The binder covered an exposed strand of the target and the end of a neighbouring helix, a surface that mixed backbone hydrogen-bonding groups, aliphatic side chains and scattered charges. The target was a ubiquitin Mut7-C domain-containing protein from candidate division NC10, possibly a single domain of it, and the binder was a 71-residue minibinder. All structures and binding outcomes here were computed by a model, and none was measured.

Target sequence: MTEGLEPIRVTLRIPRSFGGYHRTTDERITVEALPGATVADLIRQAGLPEFEFGIAVVDGHRELLSYRPTDGETIDLLPIISGG

Starting binder: SPPRLTEADIDEILRRLREAGYPSVAYFRDKTGAINFNIMVGENGIKKIRIDPSLSLEDAIRIILRELRNQ

A model of the two together, with the target as the first chain:
């Protein structure tokens, strides 16, 4: 498929307050994508509304949705803080 | 009873989808135990396929690939 590149597999964790979107048993969606996909791309692939999330938390660090995860990462999705 | 489709089975489904030209996939288990696949098709399409976890691996693969062909 992609020459010499393996897909990445990333787990998206959705806050429990968003549980109505997918009704998952553990608020986790696993996404497999081509390398170079951004968090925004993964949110779209997961069927989640892209504009409701503003921050990804990766290994305790806040990242923009333009962050490109590596294989095996778990990304906590935080909603856009509607202080605006 | 435990579901028939394990995480290893899902790994194989994803591998088979990659081989068939569908490398961009999301999945999750819903509260009924079913496995939901979101499969990217074309530039902006997503095919949503819900799989009964009691299916055998080969039946699950067959159903998914048939659904993708029958777009």
């Amino acid at each position: 498929m992609t020459e010499g590149l393996e897909p990445i597999r990333v787990t998206l964790r959705i806050p429990r307050s968003f549980g109505g979107y997918h009704r998952t048993t553990d608020e986790r969606i696993t996404v497999e994508a081509l390398p170079g996909a951004t968090v925004a791309d993964l949110i779209r692939q997961a069927g989640l509304p892209e504009f409701e999330f503003g921050i990804a938390v990766v290994d305790g660090h806040r990242e923009l949705l333009s962050y490109r995860p590596t294989d095996g990462e778990t990304i906590d999705l935080l909603p856009i803080i509607s202080g605006g | 009873s435990p579901p028939r489709l394990t995480e290893a089975d899902i790994d194989e489904i994803l591998r088979r989808l990659r081989e068939a030209g569908y490398p961009s996939v999301a999945y999750f288990r819903d509260k009924t135990g079913a496995i939901n696949f979101n499969i990217m098709v074309g530039e902006n399409g997503i095919k949503k396929i819900r799989i009964d976890p009691s299916l055998s691996l080969e039946d699950a693969i067959r159903i998914i690939l048939r659904e993708l062909r029958n777009q």

The binder's first strand paired with the target's strand, with backbone hydrogen bonds from binder Val25 and Tyr27 to target Glu32 and Thr30. From the binder's first helix, Asp11 and Arg18 formed salt bridges with target Arg9 and Glu32. From its second strand, Asn38 and Met40 met the target helix at Ala46 and Gln45. Every change below was made in the binder.

## Step 1: Ser24Gln

Once Ser24Gln was made, the binder was predicted to grip the target more tightly than the starting design did. Serine, on the first strand, had only grazed target Glu32, Ala33, Leu34 and Gln45. Glutamine lay against Leu34, so its longer reach probably helped. This design became the running best.

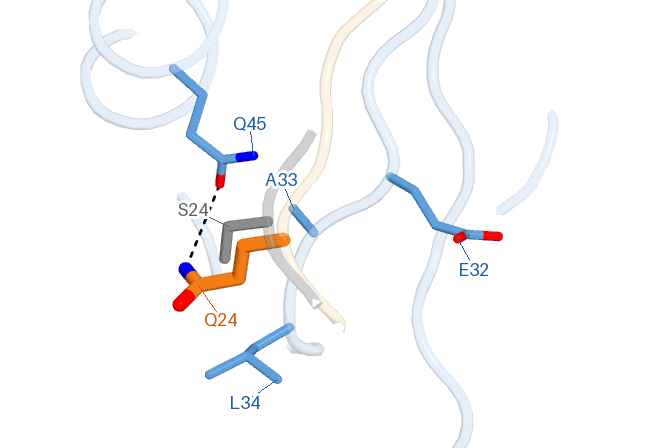
Ser24Gln near target Glu32, Ala33, Leu34 and Gln45, with the old side chain gray, the new one orange and target residues blue. Here and below, any dashes link polar atoms that lie close in one sampled model; the text goes by what most predictions agree on, which may be fewer bonds.

## Step 2: Leu65Phe

Next came Leu65Phe, and predicted affinity was roughly maintained. Neither side chain at this second-helix position kept a contact with the target, so the larger ring apparently had nothing to add. Leucine stayed.

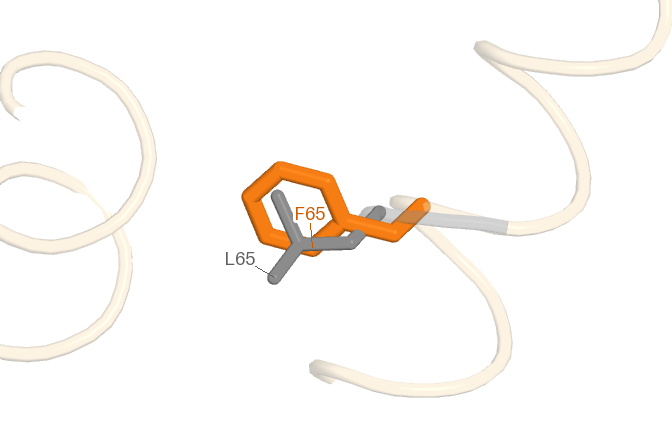
Leu65Phe, with no target residue close enough to draw.

## Step 3: Tyr27Ile

Modelled binding after Tyr27Ile was about the same. Both residues rested on target Thr30 and hydrogen-bonded to it through the backbone, suggesting that strand pairing did not need the ring. Binder Ala26 gained a contact with target Ala46, but the change was not kept.

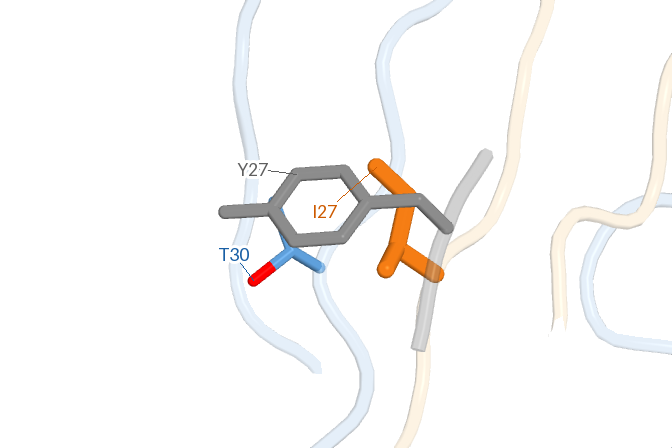
Tyr27Ile beside target Thr30.

## Step 4: Leu14Met, Ala26Ser, Phe28Ile, Asp30Ser

Per the model, binding after Leu14Met, Ala26Ser, Phe28Ile and Asp30Ser moved far below the running best. Binder Leu14, Ala26 and Phe28 had leaned on target Glu32, Val31 and Ile29, respectively, while Asp30 had no lasting partner. The variant could not be placed reliably and was dropped. A polar serine facing valine may have been costly, but no single change could be blamed.

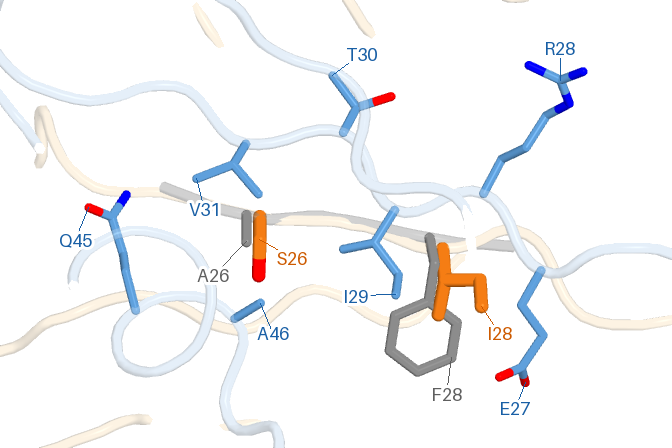
Ala26Ser and Phe28Ile near target Ile29, Val31 and Ala46.

## Step 5: Gln24Ala, Ala26Val, Tyr27Met

The predicted affinity conferred by Gln24Ala, Ala26Val and Tyr27Met trailed far behind that of the running best. These first-strand positions had touched target Leu34, Val31 and Thr30, and their new contacts were uncertain. Alanine may have lost glutamine's reach, or branched valine may have crowded the interface. All three were discarded.

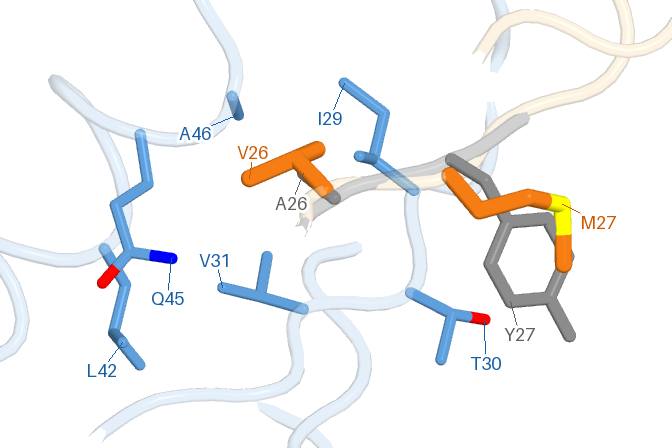
Ala26Val and Tyr27Met laid onto the earlier pose, near target Thr30, Val31 and Ala46.

## Step 6: Leu14Val, Tyr27Phe, Arg29Lys, Asn38Ile

With Leu14Val, Tyr27Phe, Arg29Lys and Asn38Ile made, the binder was expected to hold the target far more loosely. Binder Leu14 and Tyr27 had contacted target Glu32 and Thr30, whereas Arg29 had no stable contact in the running best. Binder Asn38 had hydrogen-bonded to the backbone of target Gln45 and Ala46, which an isoleucine side chain cannot do. That was one possible cause, though no dependable complex emerged to check it. The set was rejected.

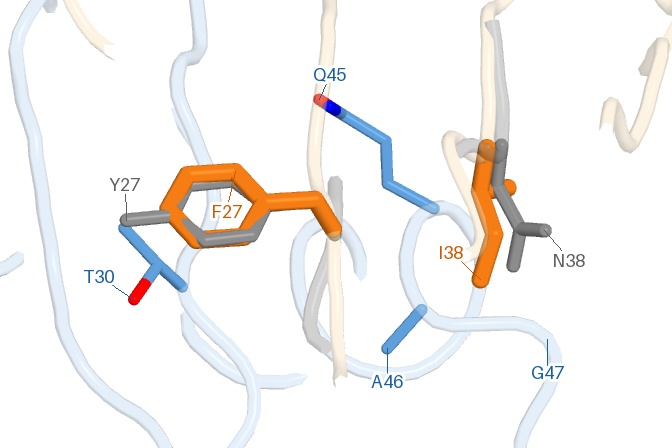
Tyr27Phe and Asn38Ile laid onto the earlier pose, near target Thr30, Gln45, Ala46 and Gly47.

## Step 7: Arg18Leu

Arg18Leu followed, and computed affinity worsened. Arginine had rested on target Pro7 and formed a salt bridge with target Glu32. Leucine preserved the proline contact but lost the charge pair, which likely explained the decline. Arginine was retained.

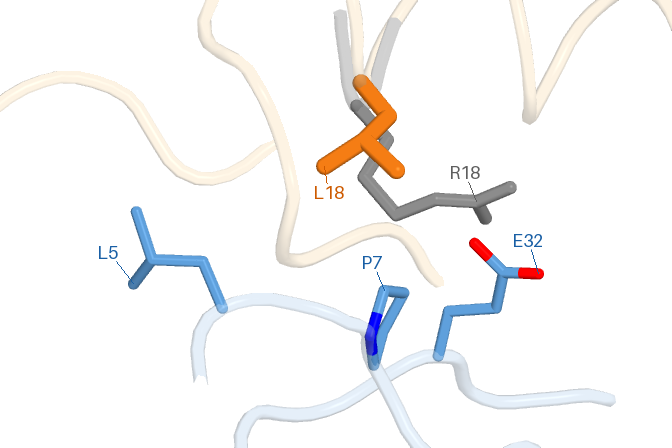
Arg18Leu near target Leu5, Pro7 and Glu32.

## Step 8: Phe28Arg, Lys31Glu, Ile46Leu

Predicted binding after Phe28Arg, Lys31Glu and Ile46Leu was stronger. Binder Arg28 kept phenylalanine's contact with target Ile29 and added both packing and a salt bridge with target Glu27. Binder loop position 31 had no steady partner before or after, and third-strand position 46 still only brushed the target helix. Binder Ala26 also gained contact with target Ala46.

Arginine, with its hydrocarbon stem and charged tip, seemed well suited to an isoleucine beside a glutamate, although its contribution was not isolated. All three changes entered the running best.

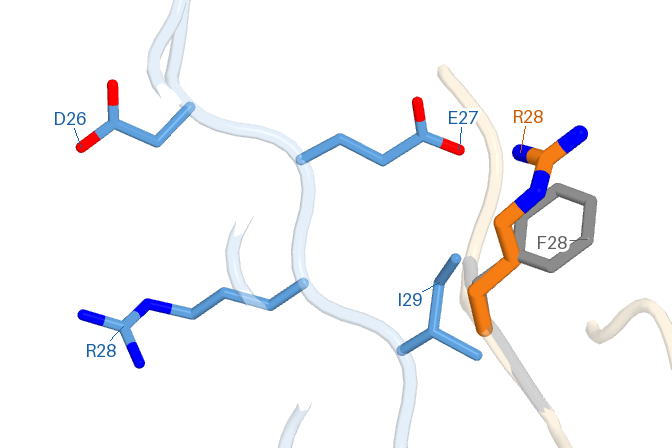
Phe28Arg near target Asp26, Glu27, Arg28 and Ile29.

## Step 9: Gln24Ala, Tyr27Met, Leu46Pro

According to the model, Gln24Ala, Tyr27Met and Leu46Pro moved binding sharply downward. Binder Gln24 had touched target Leu34 and by now also hydrogen-bonded to target Gln45. Binder Tyr27 had paired with target Thr30, and Leu46 had skimmed the target helix. No trustworthy arrangement was found for the variant, which was dropped. Losing the amide, or putting proline into a strand, could each have contributed.

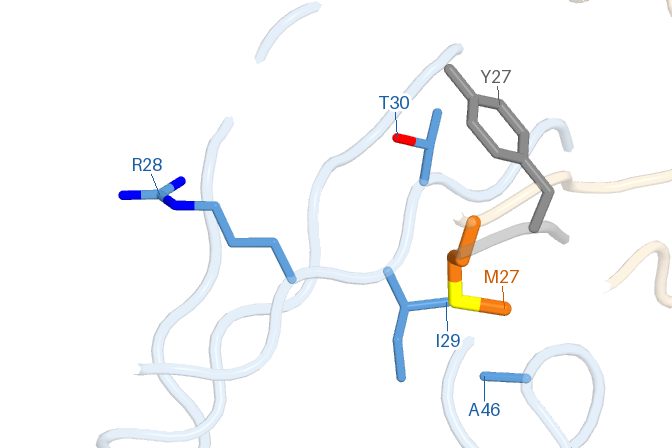
Tyr27Met laid onto the earlier pose, near target Arg28, Ile29, Thr30 and Ala46.

## Step 10: Glu43Pro, Gly45Arg, Lys47Leu, Ile49Val

The modelled affinity conferred by Glu43Pro, Gly45Arg, Lys47Leu and Ile49Val exceeded that of the running best. None of these positions, in the third strand and the loop before it, held a target contact before or after. Binder Gln24 and Leu46, however, both gained packing against target Gln45. The benefit was perhaps indirect, through a shift in the binder's own sheet. All four were carried forward.

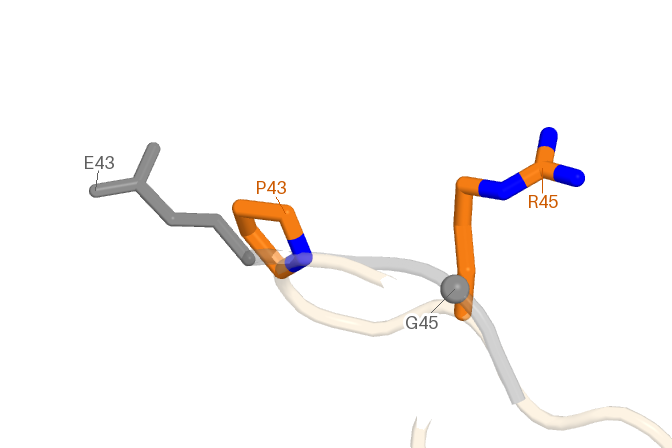
Glu43Pro and Gly45Arg, with no target residue near enough to show.

## Step 11: Ala26Tyr

Once Ala26Tyr was made, the predicted grip was far looser than that of the running best. Alanine's methyl group had nestled against target Val31 and Ala46, between strand and helix. Tyrosine gave no reliable placement, most likely because its ring could not fit there without pushing the paired strands apart. Alanine stayed.

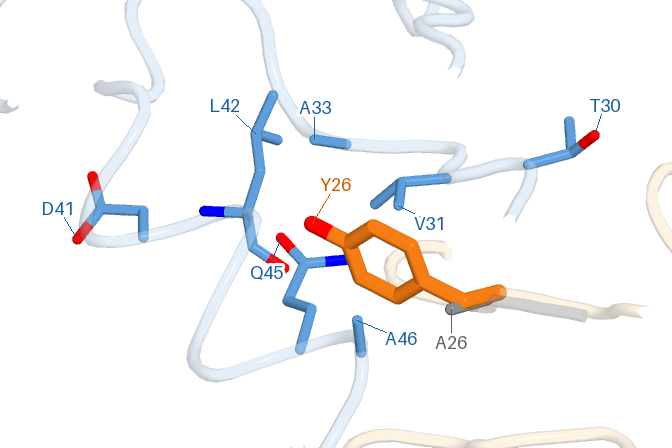
Ala26Tyr laid onto the earlier pose, near target Val31, Leu42, Gln45 and Ala46.

## Step 12: Gln24Lys, Glu31Tyr, Asn38Tyr

Gln24Lys, Glu31Tyr and Asn38Tyr came next, and predicted affinity worsened greatly. Binder Gln24 and Asn38 had hydrogen-bonded to target Gln45 and the Ala46 backbone, while Glu31 had scarcely reached target Arg23. The new contacts could not be established. Replacing both amides plausibly undid the hold on the target helix, and the set was discarded.

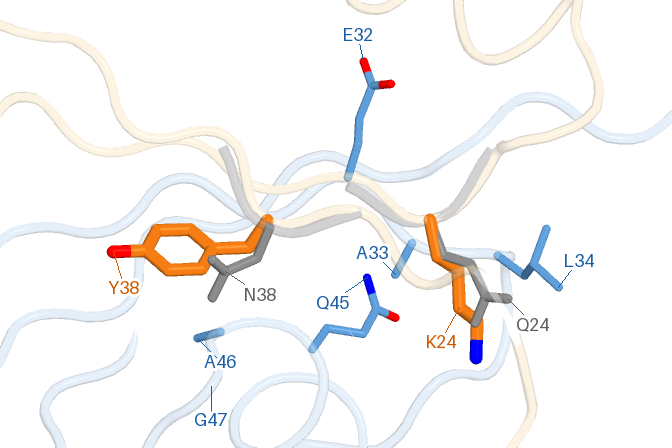
Gln24Lys and Asn38Tyr laid onto the earlier pose, near target Leu34, Gln45 and Ala46.

## Step 13: Pro3Tyr

Computed binding after Pro3Tyr was essentially unchanged. This loop position near the binder's amino terminus made no lasting target contact with either residue, which probably explained the indifference. Proline remained.

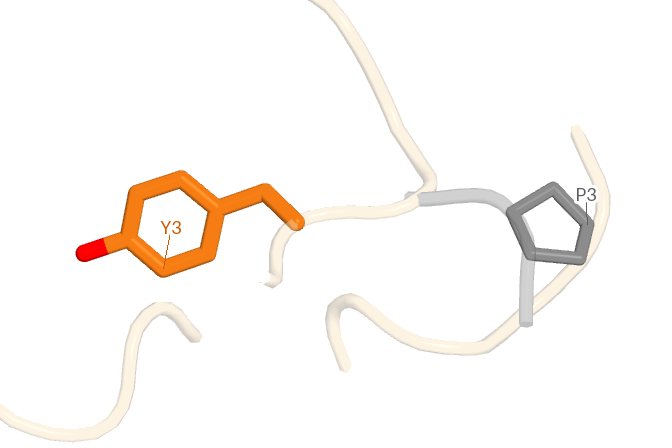
Pro3Tyr, with the old binder laid onto the new pose and no target residue close enough to draw.

## Step 14: Gln24Asn, Arg28Lys, Met40Tyr

Per the model, binding after Gln24Asn, Arg28Lys and Met40Tyr moved steeply downward. Binder Gln24 had engaged target Leu34 and Gln45, binder Arg28 had met target Glu27 and Ile29, and binder Met40 had lain on target Gln45. The variant's position on the target was unresolved. Two changes kept similar chemistry with less reach, and the third added a rigid ring, so any of them might have spoiled the fit. None was kept.

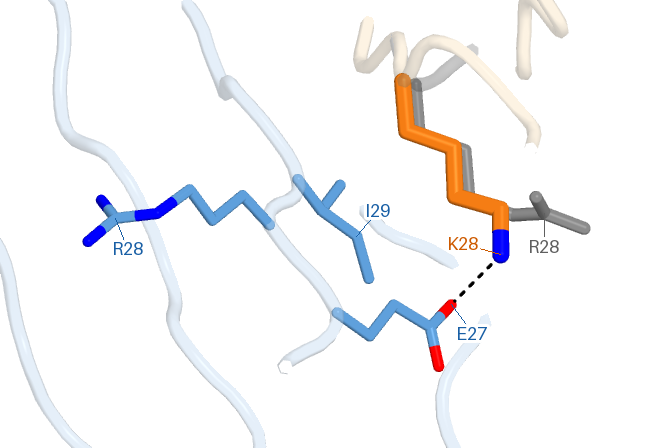
Arg28Lys in the binder, near target Glu27, Arg28 and Ile29.

## Step 15: Leu14Lys

The expected affinity conferred by Leu14Lys fell far short of that of the running best. Leucine, on the first helix, had pressed against target Glu32. Lysine offered an opposite charge to that glutamate, yet no convincing complex resulted. The position probably needed nonpolar packing, perhaps for the binder's own fold too. Leucine was retained.

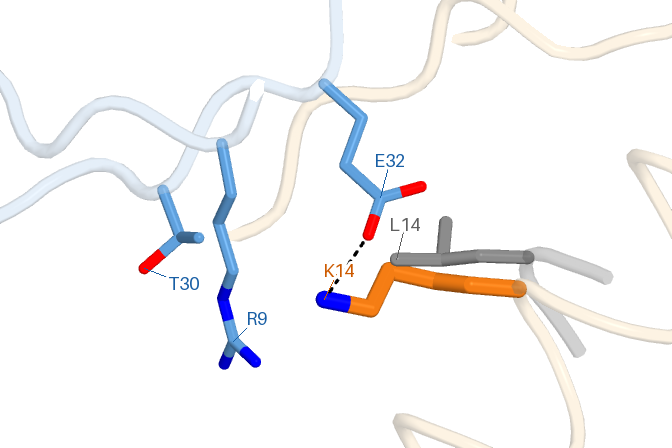
Leu14Lys near target Arg9, Thr30 and Glu32.

## Step 16: Asn38Leu

Once Asn38Leu was made, the binder was predicted to grip more loosely than the running best did. Asparagine had hydrogen-bonded to the backbone of target Ala46, whereas leucine only grazed target Gln45, Ala46 and Gly47. Since the two are similar in size, loss of the polar amide was the likely cause. Asparagine stayed.

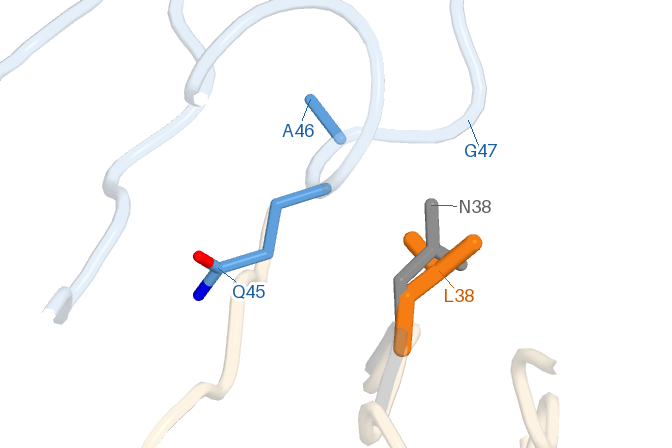
Asn38Leu near target Gln45, Ala46 and Gly47.

## What the predictions favored

The overall best design came from step 10 and was predicted to bind far better than the start, with a confidently modelled interface. It carried Ser24Gln, Phe28Arg, Lys31Glu, Glu43Pro, Gly45Arg, Ile46Leu, Lys47Leu and Ile49Val.

Final binder: SPPRLTEADIDEILRRLREAGYPQVAYRRDETGAINFNIMVGPNRLLKVRIDPSLSLEDAIRIILRELRNQ

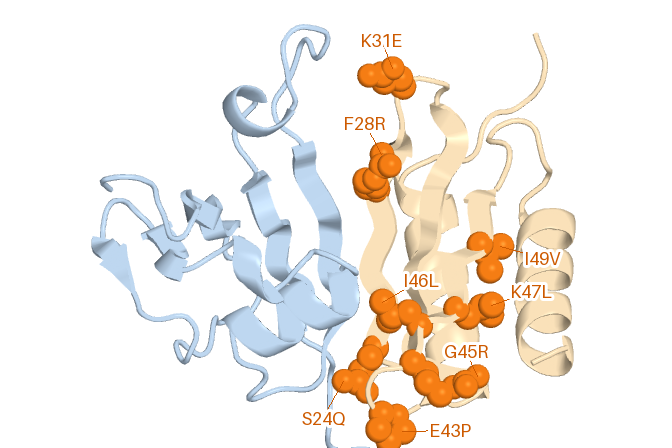
The final complex, with the target pale blue, the binder pale orange and side chains that differ from the start as orange spheres.

The predictions favored a binder strand paired through positions 25 and 27 with target Glu32 and Thr30, with tyrosine or isoleucine serving at 27. Along that strand, they favored a small alanine at 26 against target Val31 and Ala46, and a glutamine at 24 reaching target Leu34 and Gln45. Arginine at 28 appeared to suit target Glu27 and Ile29, although it arrived with other changes.

On the binder's helix, the preferred design kept nonpolar Leu14 and positive Arg18 against target Glu32, with Asp11 opposite target Arg9. At the target helix, binder Asn38 supplied a hydrogen bond to the Ala46 backbone, binder Met40 and Leu46 covered Gln45, and binder Asn44 hydrogen-bonded to Arg44. The clearest things to avoid, each predicted to weaken binding on its own, were a bulky ring at binder position 26, a lysine at 14, and a leucine in place of the salt bridge at 18 or the amide at 38.